# Side-chain swaps in a nanobody designed against UPF0102 protein E2O60_00695

Target, the bacterial UPF0102 protein E2O60_00695 (possibly a single domain of it): MAVNWNQSKGLHYENLAKKYLVQHGLALLKQNYHCRFGEIDLIMLQQEVLCFIEVKYRNSMKFGGAGSAIPVKKQKKIVKTAMFYIAENDRFKQHPVRFDALLIQQQTDRQTTGINWIQSAFYSE

Starting nanobody (VHH): QVQLVQSGGGLVQAGGSLRLSCAASVRISLLHIVGWYRQAPGKQRELVADIDSDDDTNYADSGKGRFTISRDNAKNTVYLQMNRLKPEDTAVYYCHALARLRGYSTAWGQGTQVTVSS

Computed backbone of the complex, before any changes:
């Protein structure tokens, strides 16, 4: 079996993000949800809030200001995918919704991995 | 808190037309995306069409070329114009929106029956 190195690394960081968020009280609903409109890395529930989470990994200190990492075109795909998920799962039709980013960054000291959880990561249109 | 009130629908002969309306209790600009879904008895709910705040539209193959989604900001309403209706279009139709108020939330309309007789 040939495992793509980039796929293995991506799964590793998604699992790290999942573990971090579970430790902060979120319950996993779905990992790697796909539909014809796009994909969502993690779908989780924080109390009554249905959270759609994009996981991003960076090797460098190149993160600019808070929450700026998700392009508008990607945001539209995530929104459409989330709507499709909600349409398939009636139990969430009255839940508040949030779109988060979880940024994983290796620090310059090379011995630590920083995690920055940005709740409500979509900026104004 | 967002309310979606549907109107239109009913019984129509095959080949006929109907326009469904979905009126919002908030300004339509706060609706990030609005979609029409339908569900026949015993079948899965399926997307028919959606429109986002930039007026980008998407259509399911089942209604492509026959159905048109649009919005009217002055009337706070999203429409689904359905032309050349077929008996297989018979279903309960629902509008579904993602709204941005103090956060994101979704809302569903109450549903309206569309029945197409042969």
């Amino acid at each position: 079996m040939a495992v793509n190195w980039n796929q293995s690394k991506g799964l590793h960081y998604e699992n790290l993000a999942k573990k971090y968020l579970v430790q902060h009280g979120l319950a996993l609903l779905k990992q790697n949800y796909h539909c014809r409109f796009g994909e969502i890395d993690l779908i989780m529930l924080q109390q009554e809030v249905l959270c759609f989470i994009e996981v991003k990994y960076r090797n460098s200190m190149k993160f600019g200001g808070a929450g700026s990492a998700i392009p508008v075109k990607k945001q539209k795909k995530i929104v459409k995918t989330a709507m499709f998920y909600i349409a398939e799962n009636d139990r969430f039709k009255q839940h508040p919704v949030r779109f988060d980013a979880l940024l994983i960054q290796q620090q310059t000291d090379r011995q630590t991995t920083g995690i920055n959880w940005i709740q409500s990561a979509f900026y104004s249109e | 808190q967002v309310q979606l009130v549907q109107s239109g629908g009913g019984l129509v002969q095959a080949g006929g037309s109907l326009r469904l309306s979905c009126a919002a209790s908030v300004r339509i600009s706060l609706l990030h995306i609005v979609g029409w879904y339908r569900q026949a008895p015993g079948k899965q709910r399926e997307l028919v069409a959606d429109i986002d705040s930039d007026d980008d539209t998407n259509y399911a193959d089942s209604g492509k070329g026959r159905f048109t989604i649009s919005r009217d900001n002055a009337k706070n309403t999203v429409y689904l114009q359905m032309n050349r209706l077929k008996p297989e279009d018979t279903a309960v139709y629902y509008c579904h929106a993602l709204a941005r108020l103090r956060g994101y939330s979704t809302a569903w309309g109450q549903g309206t029956q569309v029945t197409v007789s042969s």

The site combined a helical face of the target, including K76, V79, K80, M83, I86, A87 and D90, with the strand residues V97 and F99. The nanobody's CDR2 aspartates paired with the two lysines, its CDR3 lay against the hydrophobic residues, and its framework reached target F37, A87, D90 and K93.

Every structure and binding effect described here was computed, not measured. Residues are numbered sequentially along each chain, without an antibody numbering scheme. All swaps were in the nanobody, and each variant was compared with the parent sequence, meaning the best design up to that point.

## 1. L98→F

L98→F, in CDR3, was disfavored by the calculation. The leucine had rested against target M83, V97 and F99. The variant could not be placed reliably on the target, so no new contacts were available to explain the result.

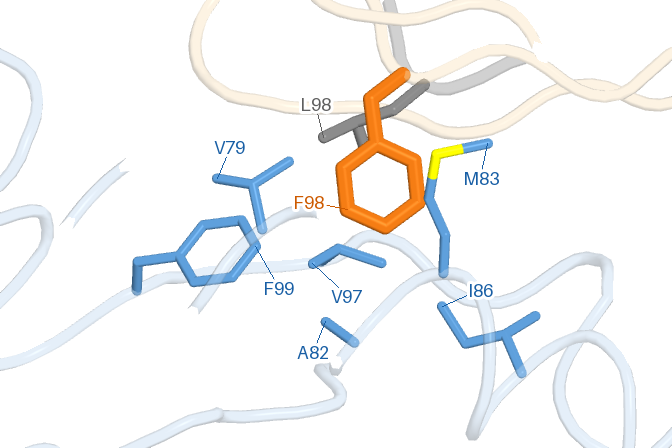
L98→F is shown with target V79, M83, V97 and F99, with the old side chain gray, the new one orange and target residues blue. Throughout, dashed lines are the polar contacts of just the one model drawn; the text goes by what most predictions agree on, which may be fewer bonds.

## 2. Y104→W

Y104→W, also in CDR3, was predicted to improve binding and entered the parent sequence. Tryptophan kept the tyrosine's backbone hydrogen bond to target V97 and its packing against V97 and F99, while also reaching V79 and Y123. Nanobody R100 gained a hydrogen bond to the target's Y123 backbone. The larger ring probably covered this hydrophobic surface more fully.

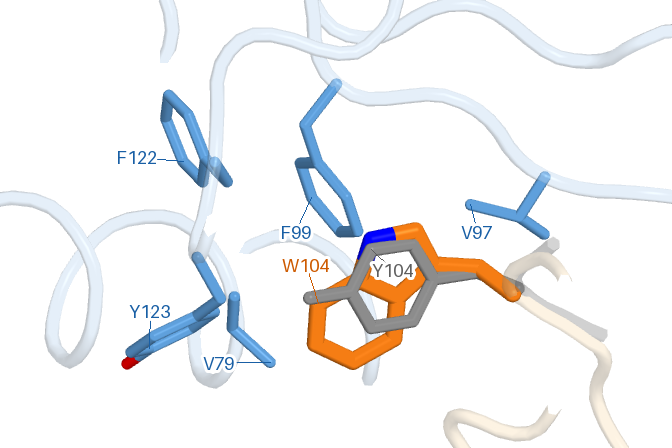
Y104→W is shown beside target V79, V97, F99 and Y123.

## 3. H32→Y, G103→L and T106→L

With H32→Y in CDR1 and G103→L and T106→L in CDR3, predicted binding was much weaker. In the parent sequence, H32 touched target V79 and hydrogen-bonded to Y123, G103 had no stable partner, and T106 met target I86 and the K93 backbone. Both polar contacts relied on side chains that were replaced, but no dependable pose emerged to show which swap mattered.

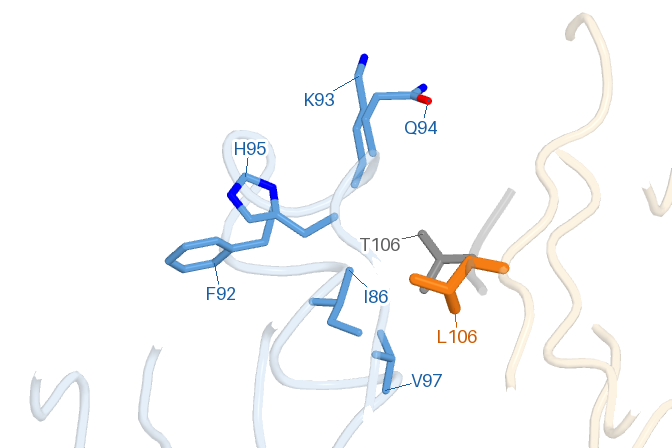
T106→L is shown near target I86, K93 and V97.

## 4. N58→D and G103→L

The calculation favored N58→D in CDR2 together with G103→L, and both were carried forward. Position 58 moved from contact with target F37 to a salt bridge with K80, while the new leucine only grazed target P96. A further negative charge beside the lysine was a plausible source of the gain, although the swaps were not separated.

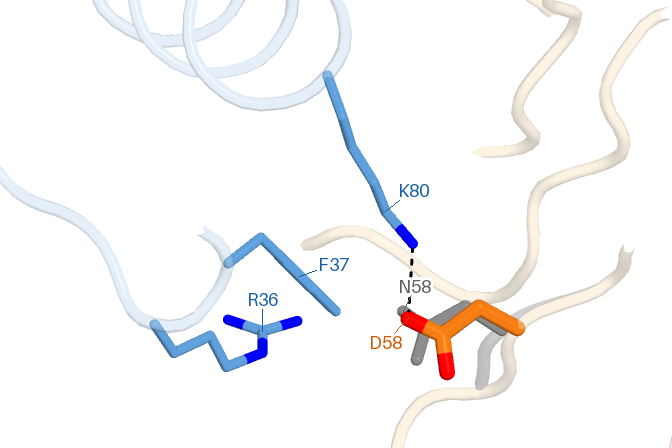
N58→D is shown with target R36, F37 and K80.

## 5. A97→R and R100→K

The CDR3 pair A97→R and R100→K was predicted to be deleterious. Arginine at 97 merely brushed target M83, as alanine had. K100 hydrogen-bonded to the backbone of target F122 and Y123 but lacked the arginine's packing against Y123. Nanobody L98 gained contact with target V97, while H32 lost its hydrogen bond to Y123. Neither swap could be singled out as the cause.

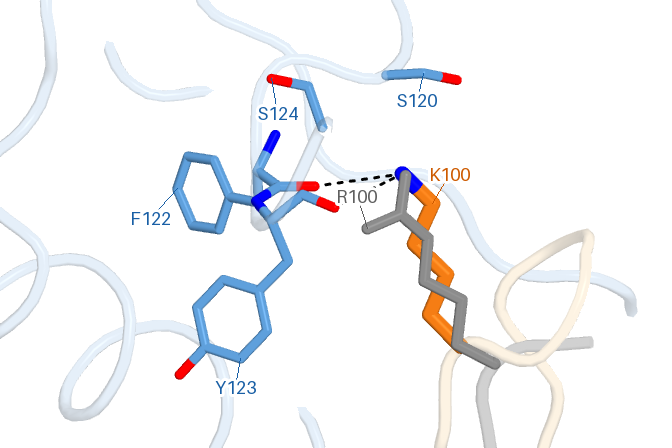
R100→K is shown beside target F122 and Y123.

## 6. H32→Y

On its own, H32→Y was predicted to impair binding. Tyrosine still touched target V79, but the histidine's packing and hydrogen bond with Y123 disappeared. Nanobody R100 and W104 also stopped packing against Y123, suggesting that the larger ring disturbed a shared set of contacts.

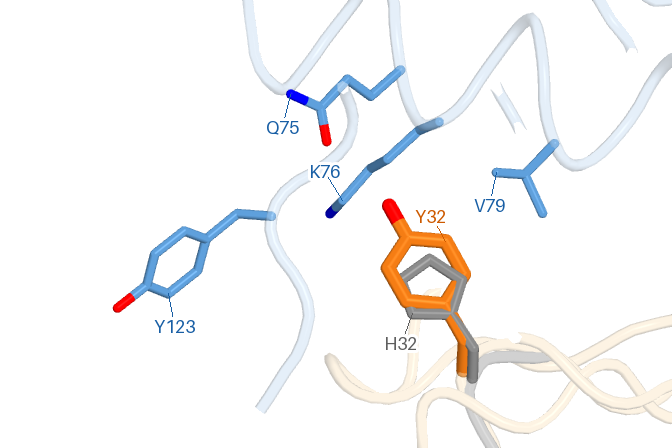
H32→Y is shown with target K76, V79 and Y123.

## 7. D52→E and L98→H

D52→E in CDR2, combined with L98→H, was strongly disfavored by the calculation. D52 had formed a salt bridge with target K76, and L98 had leaned on M83. The variant's placement was uncertain. A polar histidine may have suited the hydrophobic patch poorly, but the longer acid could also have contributed.

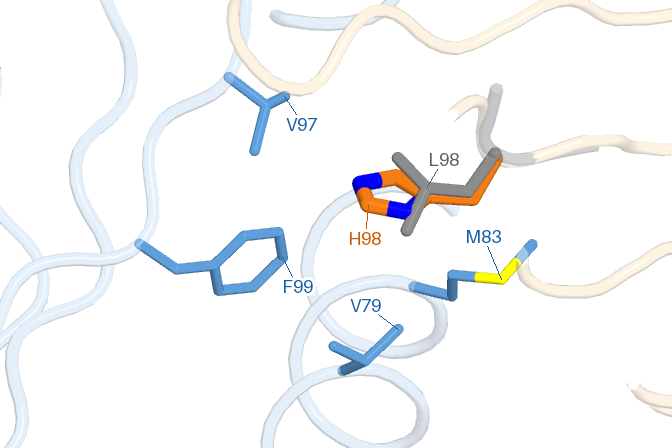
L98→H is shown near target V79, M83, V97 and F99, with the variant overlaid on the parent's pose.

## 8. L98→F, R100→G and T106→A

Predicted binding was stronger with L98→F, R100→G and T106→A, and all three joined the parent sequence. Where leucine had touched only target M83, phenylalanine contacted V79, A82, M83, I86 and F99. G100 gave up the contacts with target Y123, and A106 lost the hydrogen bond to K93, only skimming that residue and I86.

Elsewhere, nanobody R102 gained a backbone hydrogen bond to target S120, L103 reached V49, and D50 packed against K80. H32 lost its hydrogen bond to target Y123, and H96 its contact with I86. Since L98→F had been disfavored in variant 1, its value probably depended on its surroundings; the smaller residues at 100 and 106 may have let the loop settle differently.

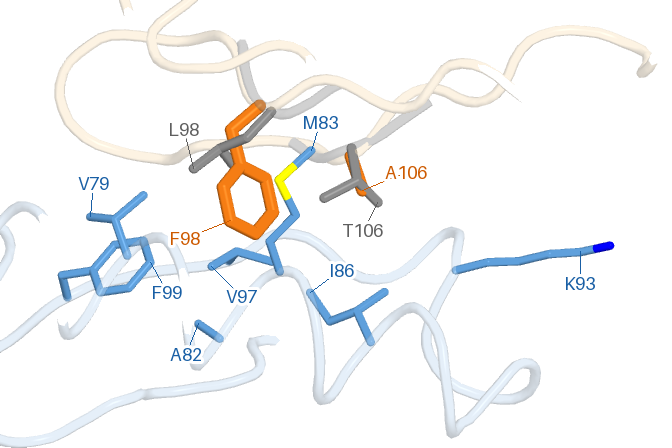
L98→F and T106→A are shown with target V79, A82, M83, I86, K93 and F99.

## 9. D58→S, F98→L and L103→Q

Combining D58→S, F98→L and L103→Q was predicted to impair binding severely. The salt bridge with target K80 became a simple hydrogen bond, and position 98 retained only M83. Q103 touched target P96 in place of V49 and R98. Nanobody H32 also lost target Y123, and R102 lost its bond to S120. Charge pairing and hydrophobic coverage shrank together, and either could have mattered.

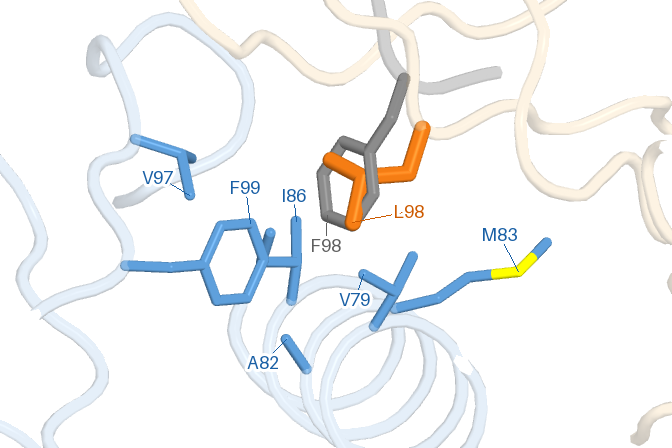
F98→L is shown with target V79, A82, M83, I86 and F99.

## 10. F98→W, L103→M and W104→H

F98→W, L103→M and W104→H together gave far weaker predicted binding. The original side chains had covered much of the target's hydrophobic patch, along with V49 and R98, and the variant had no trustworthy pose. Crowding at 98 and a smaller, more polar ring at 104 were both possible explanations.

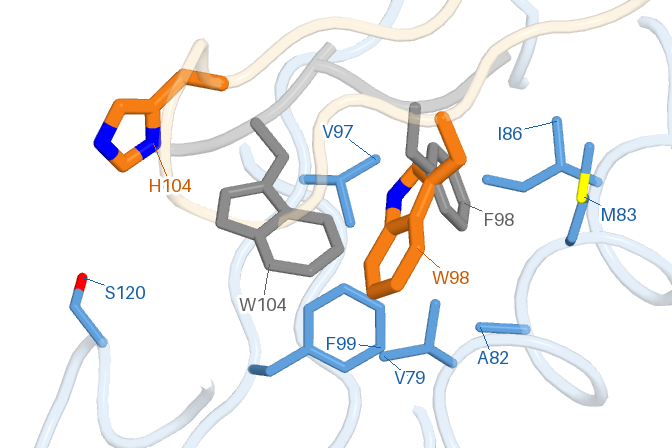
F98→W and W104→H are shown near target V79, M83, V97 and F99, with the variant overlaid on the parent's pose.

## 11. H32→Y

Tried on the updated parent sequence, H32→Y was disfavored by the calculation. Histidine had rested on target Y123, whereas tyrosine found no lasting partner. Nanobody F98 gained target V97, but W104 lost Y123, L103 lost V49, and D50 lost its packing against K80. As in variant 6, tyrosine seemed to disrupt the arrangement around Y123.

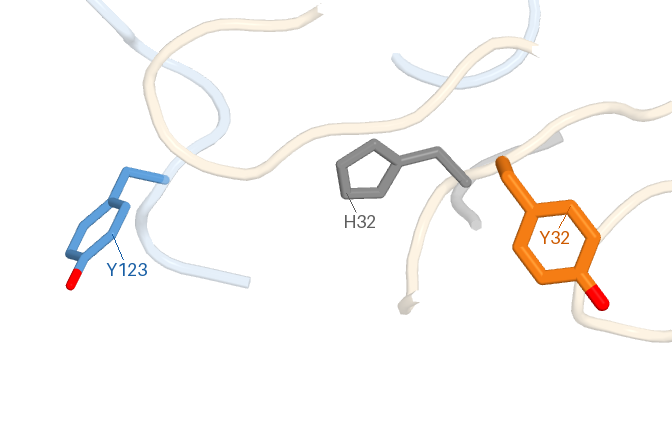
H32→Y is shown beside target Y123.

## 12. D56→E and S105→R

D56→E in CDR2 with S105→R in CDR3 was predicted to be beneficial, and both were kept. Glutamate preserved the salt bridge to target K76. Arginine lay against target P96, where serine had made no consistent contact. This added surface may have outweighed the loss of packing by nanobody D50 on target K80 and by L103 on V49, though neither swap was tested alone.

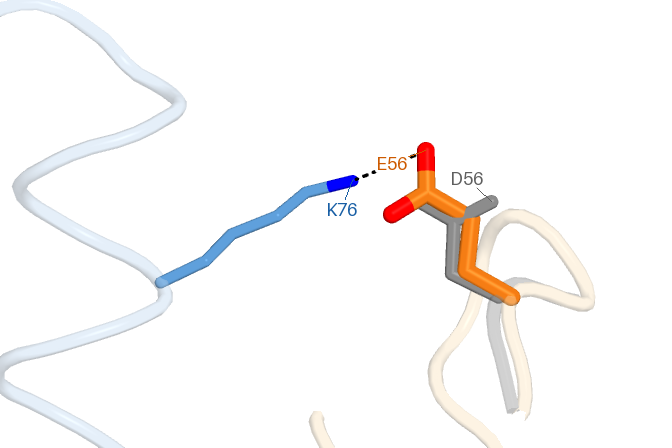
D56→E is shown beside target K76.

## 13. D54→N and L103→F

The calculation disfavored D54→N in CDR2 paired with L103→F. Neutral asparagine lost the salt bridge and hardly reached target K76. Phenylalanine kept the leucine's contact with target R98 and added V49 and P96. The extra packing apparently did not make up for the missing charge, although the ring may have carried its own cost.

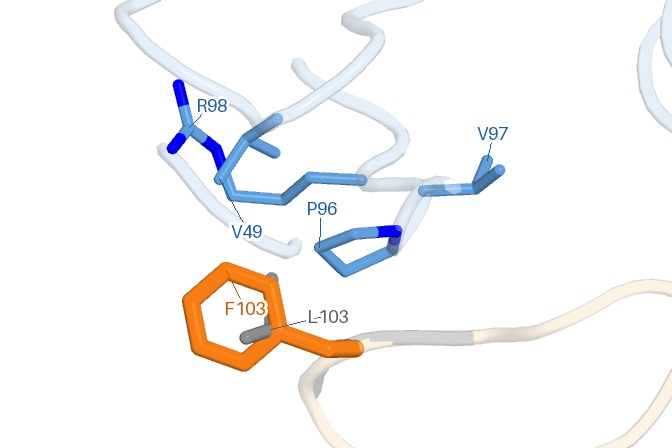
L103→F is shown with target V49, P96 and R98.

## 14. L103→F and W104→N

Predicted binding became much weaker with L103→F and W104→N. Asparagine retained the backbone hydrogen bond to target V97 but none of the tryptophan's packing, and F103 lost target R98 without finding another stable partner. Nanobody F98 lost target I86 and R102 lost S120, while framework R45 gained A87. The pattern suggested that the large ring at 104 helped seat the whole loop.

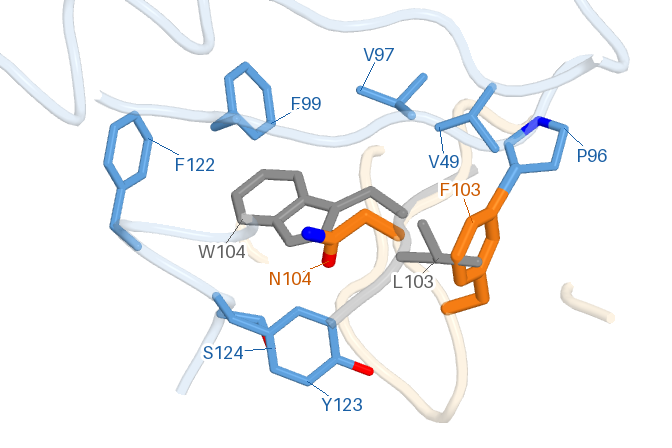
L103→F and W104→N are shown with target V49, P96, V97, F99 and Y123.

## 15. D50→N, H96→F and R102→M

D50→N in CDR2, with H96→F and R102→M in CDR3, was predicted to be roughly neutral and was not carried forward. N50 lost the salt bridge to target K80 and lightly touched F37, which nanobody D58 now contacted too. F96 met target M83 as histidine had, and M102 preserved both the packing and the backbone hydrogen bond with S120. These positions may have been tolerant, or gains and losses may have canceled.

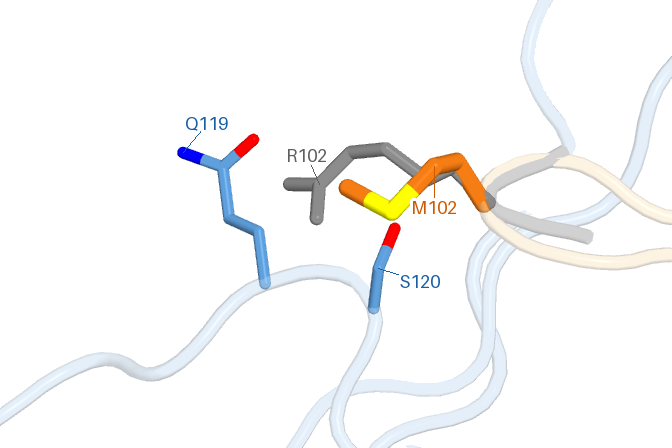
R102→M is shown with target Q119 and S120.

## The resulting design

The best design was variant 12: QVQLVQSGGGLVQAGGSLRLSCAASVRISLLHIVGWYRQAPGKQRELVADIDSDDETDYADSGKGRFTISRDNAKNTVYLQMNRLKPEDTAVYYCHAFAGLRLWRAAWGQGTQVTVSS

It carried D56→E, N58→D, L98→F, R100→G, G103→L, Y104→W, S105→R and T106→A. Its predicted binding was much stronger than that of the starting nanobody, and its interface was modelled with confidence.

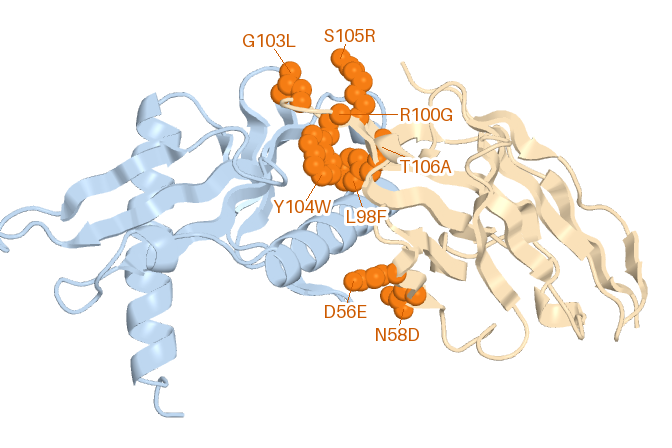
The whole complex is shown with the target pale blue, the nanobody pale orange and the side chains that differ from the start as orange spheres.

## What the predictions favor against this target

The predictions favored an aromatic core in CDR3. Nanobody F98 covered target V79, A82, M83, I86, V97 and F99, while W104 covered V79, V97, F99 and Y123 and bonded to the V97 backbone. Tryptophan at 104 was favored as a single swap, whereas phenylalanine at 98 was favored only in a loop that also held W104, G100 and A106.

Beside this core, the favored designs had an acidic CDR2, with D52, D54 and E56 facing target K76, and D50 and D58 facing K80. Of these, D50 appeared the most dispensable. At the edges, nanobody H32 met target Y123, L103 met R98, and R105 met P96. Framework Y37, R45, L47 and W108 supplied further contacts but were never varied.

The clearest swap to avoid was H32→Y, which was disfavored twice on its own. Evidence from combined swaps also argued against smaller polar residues at 104, histidine or tryptophan at 98, and removing the negative charge at 54 or 58.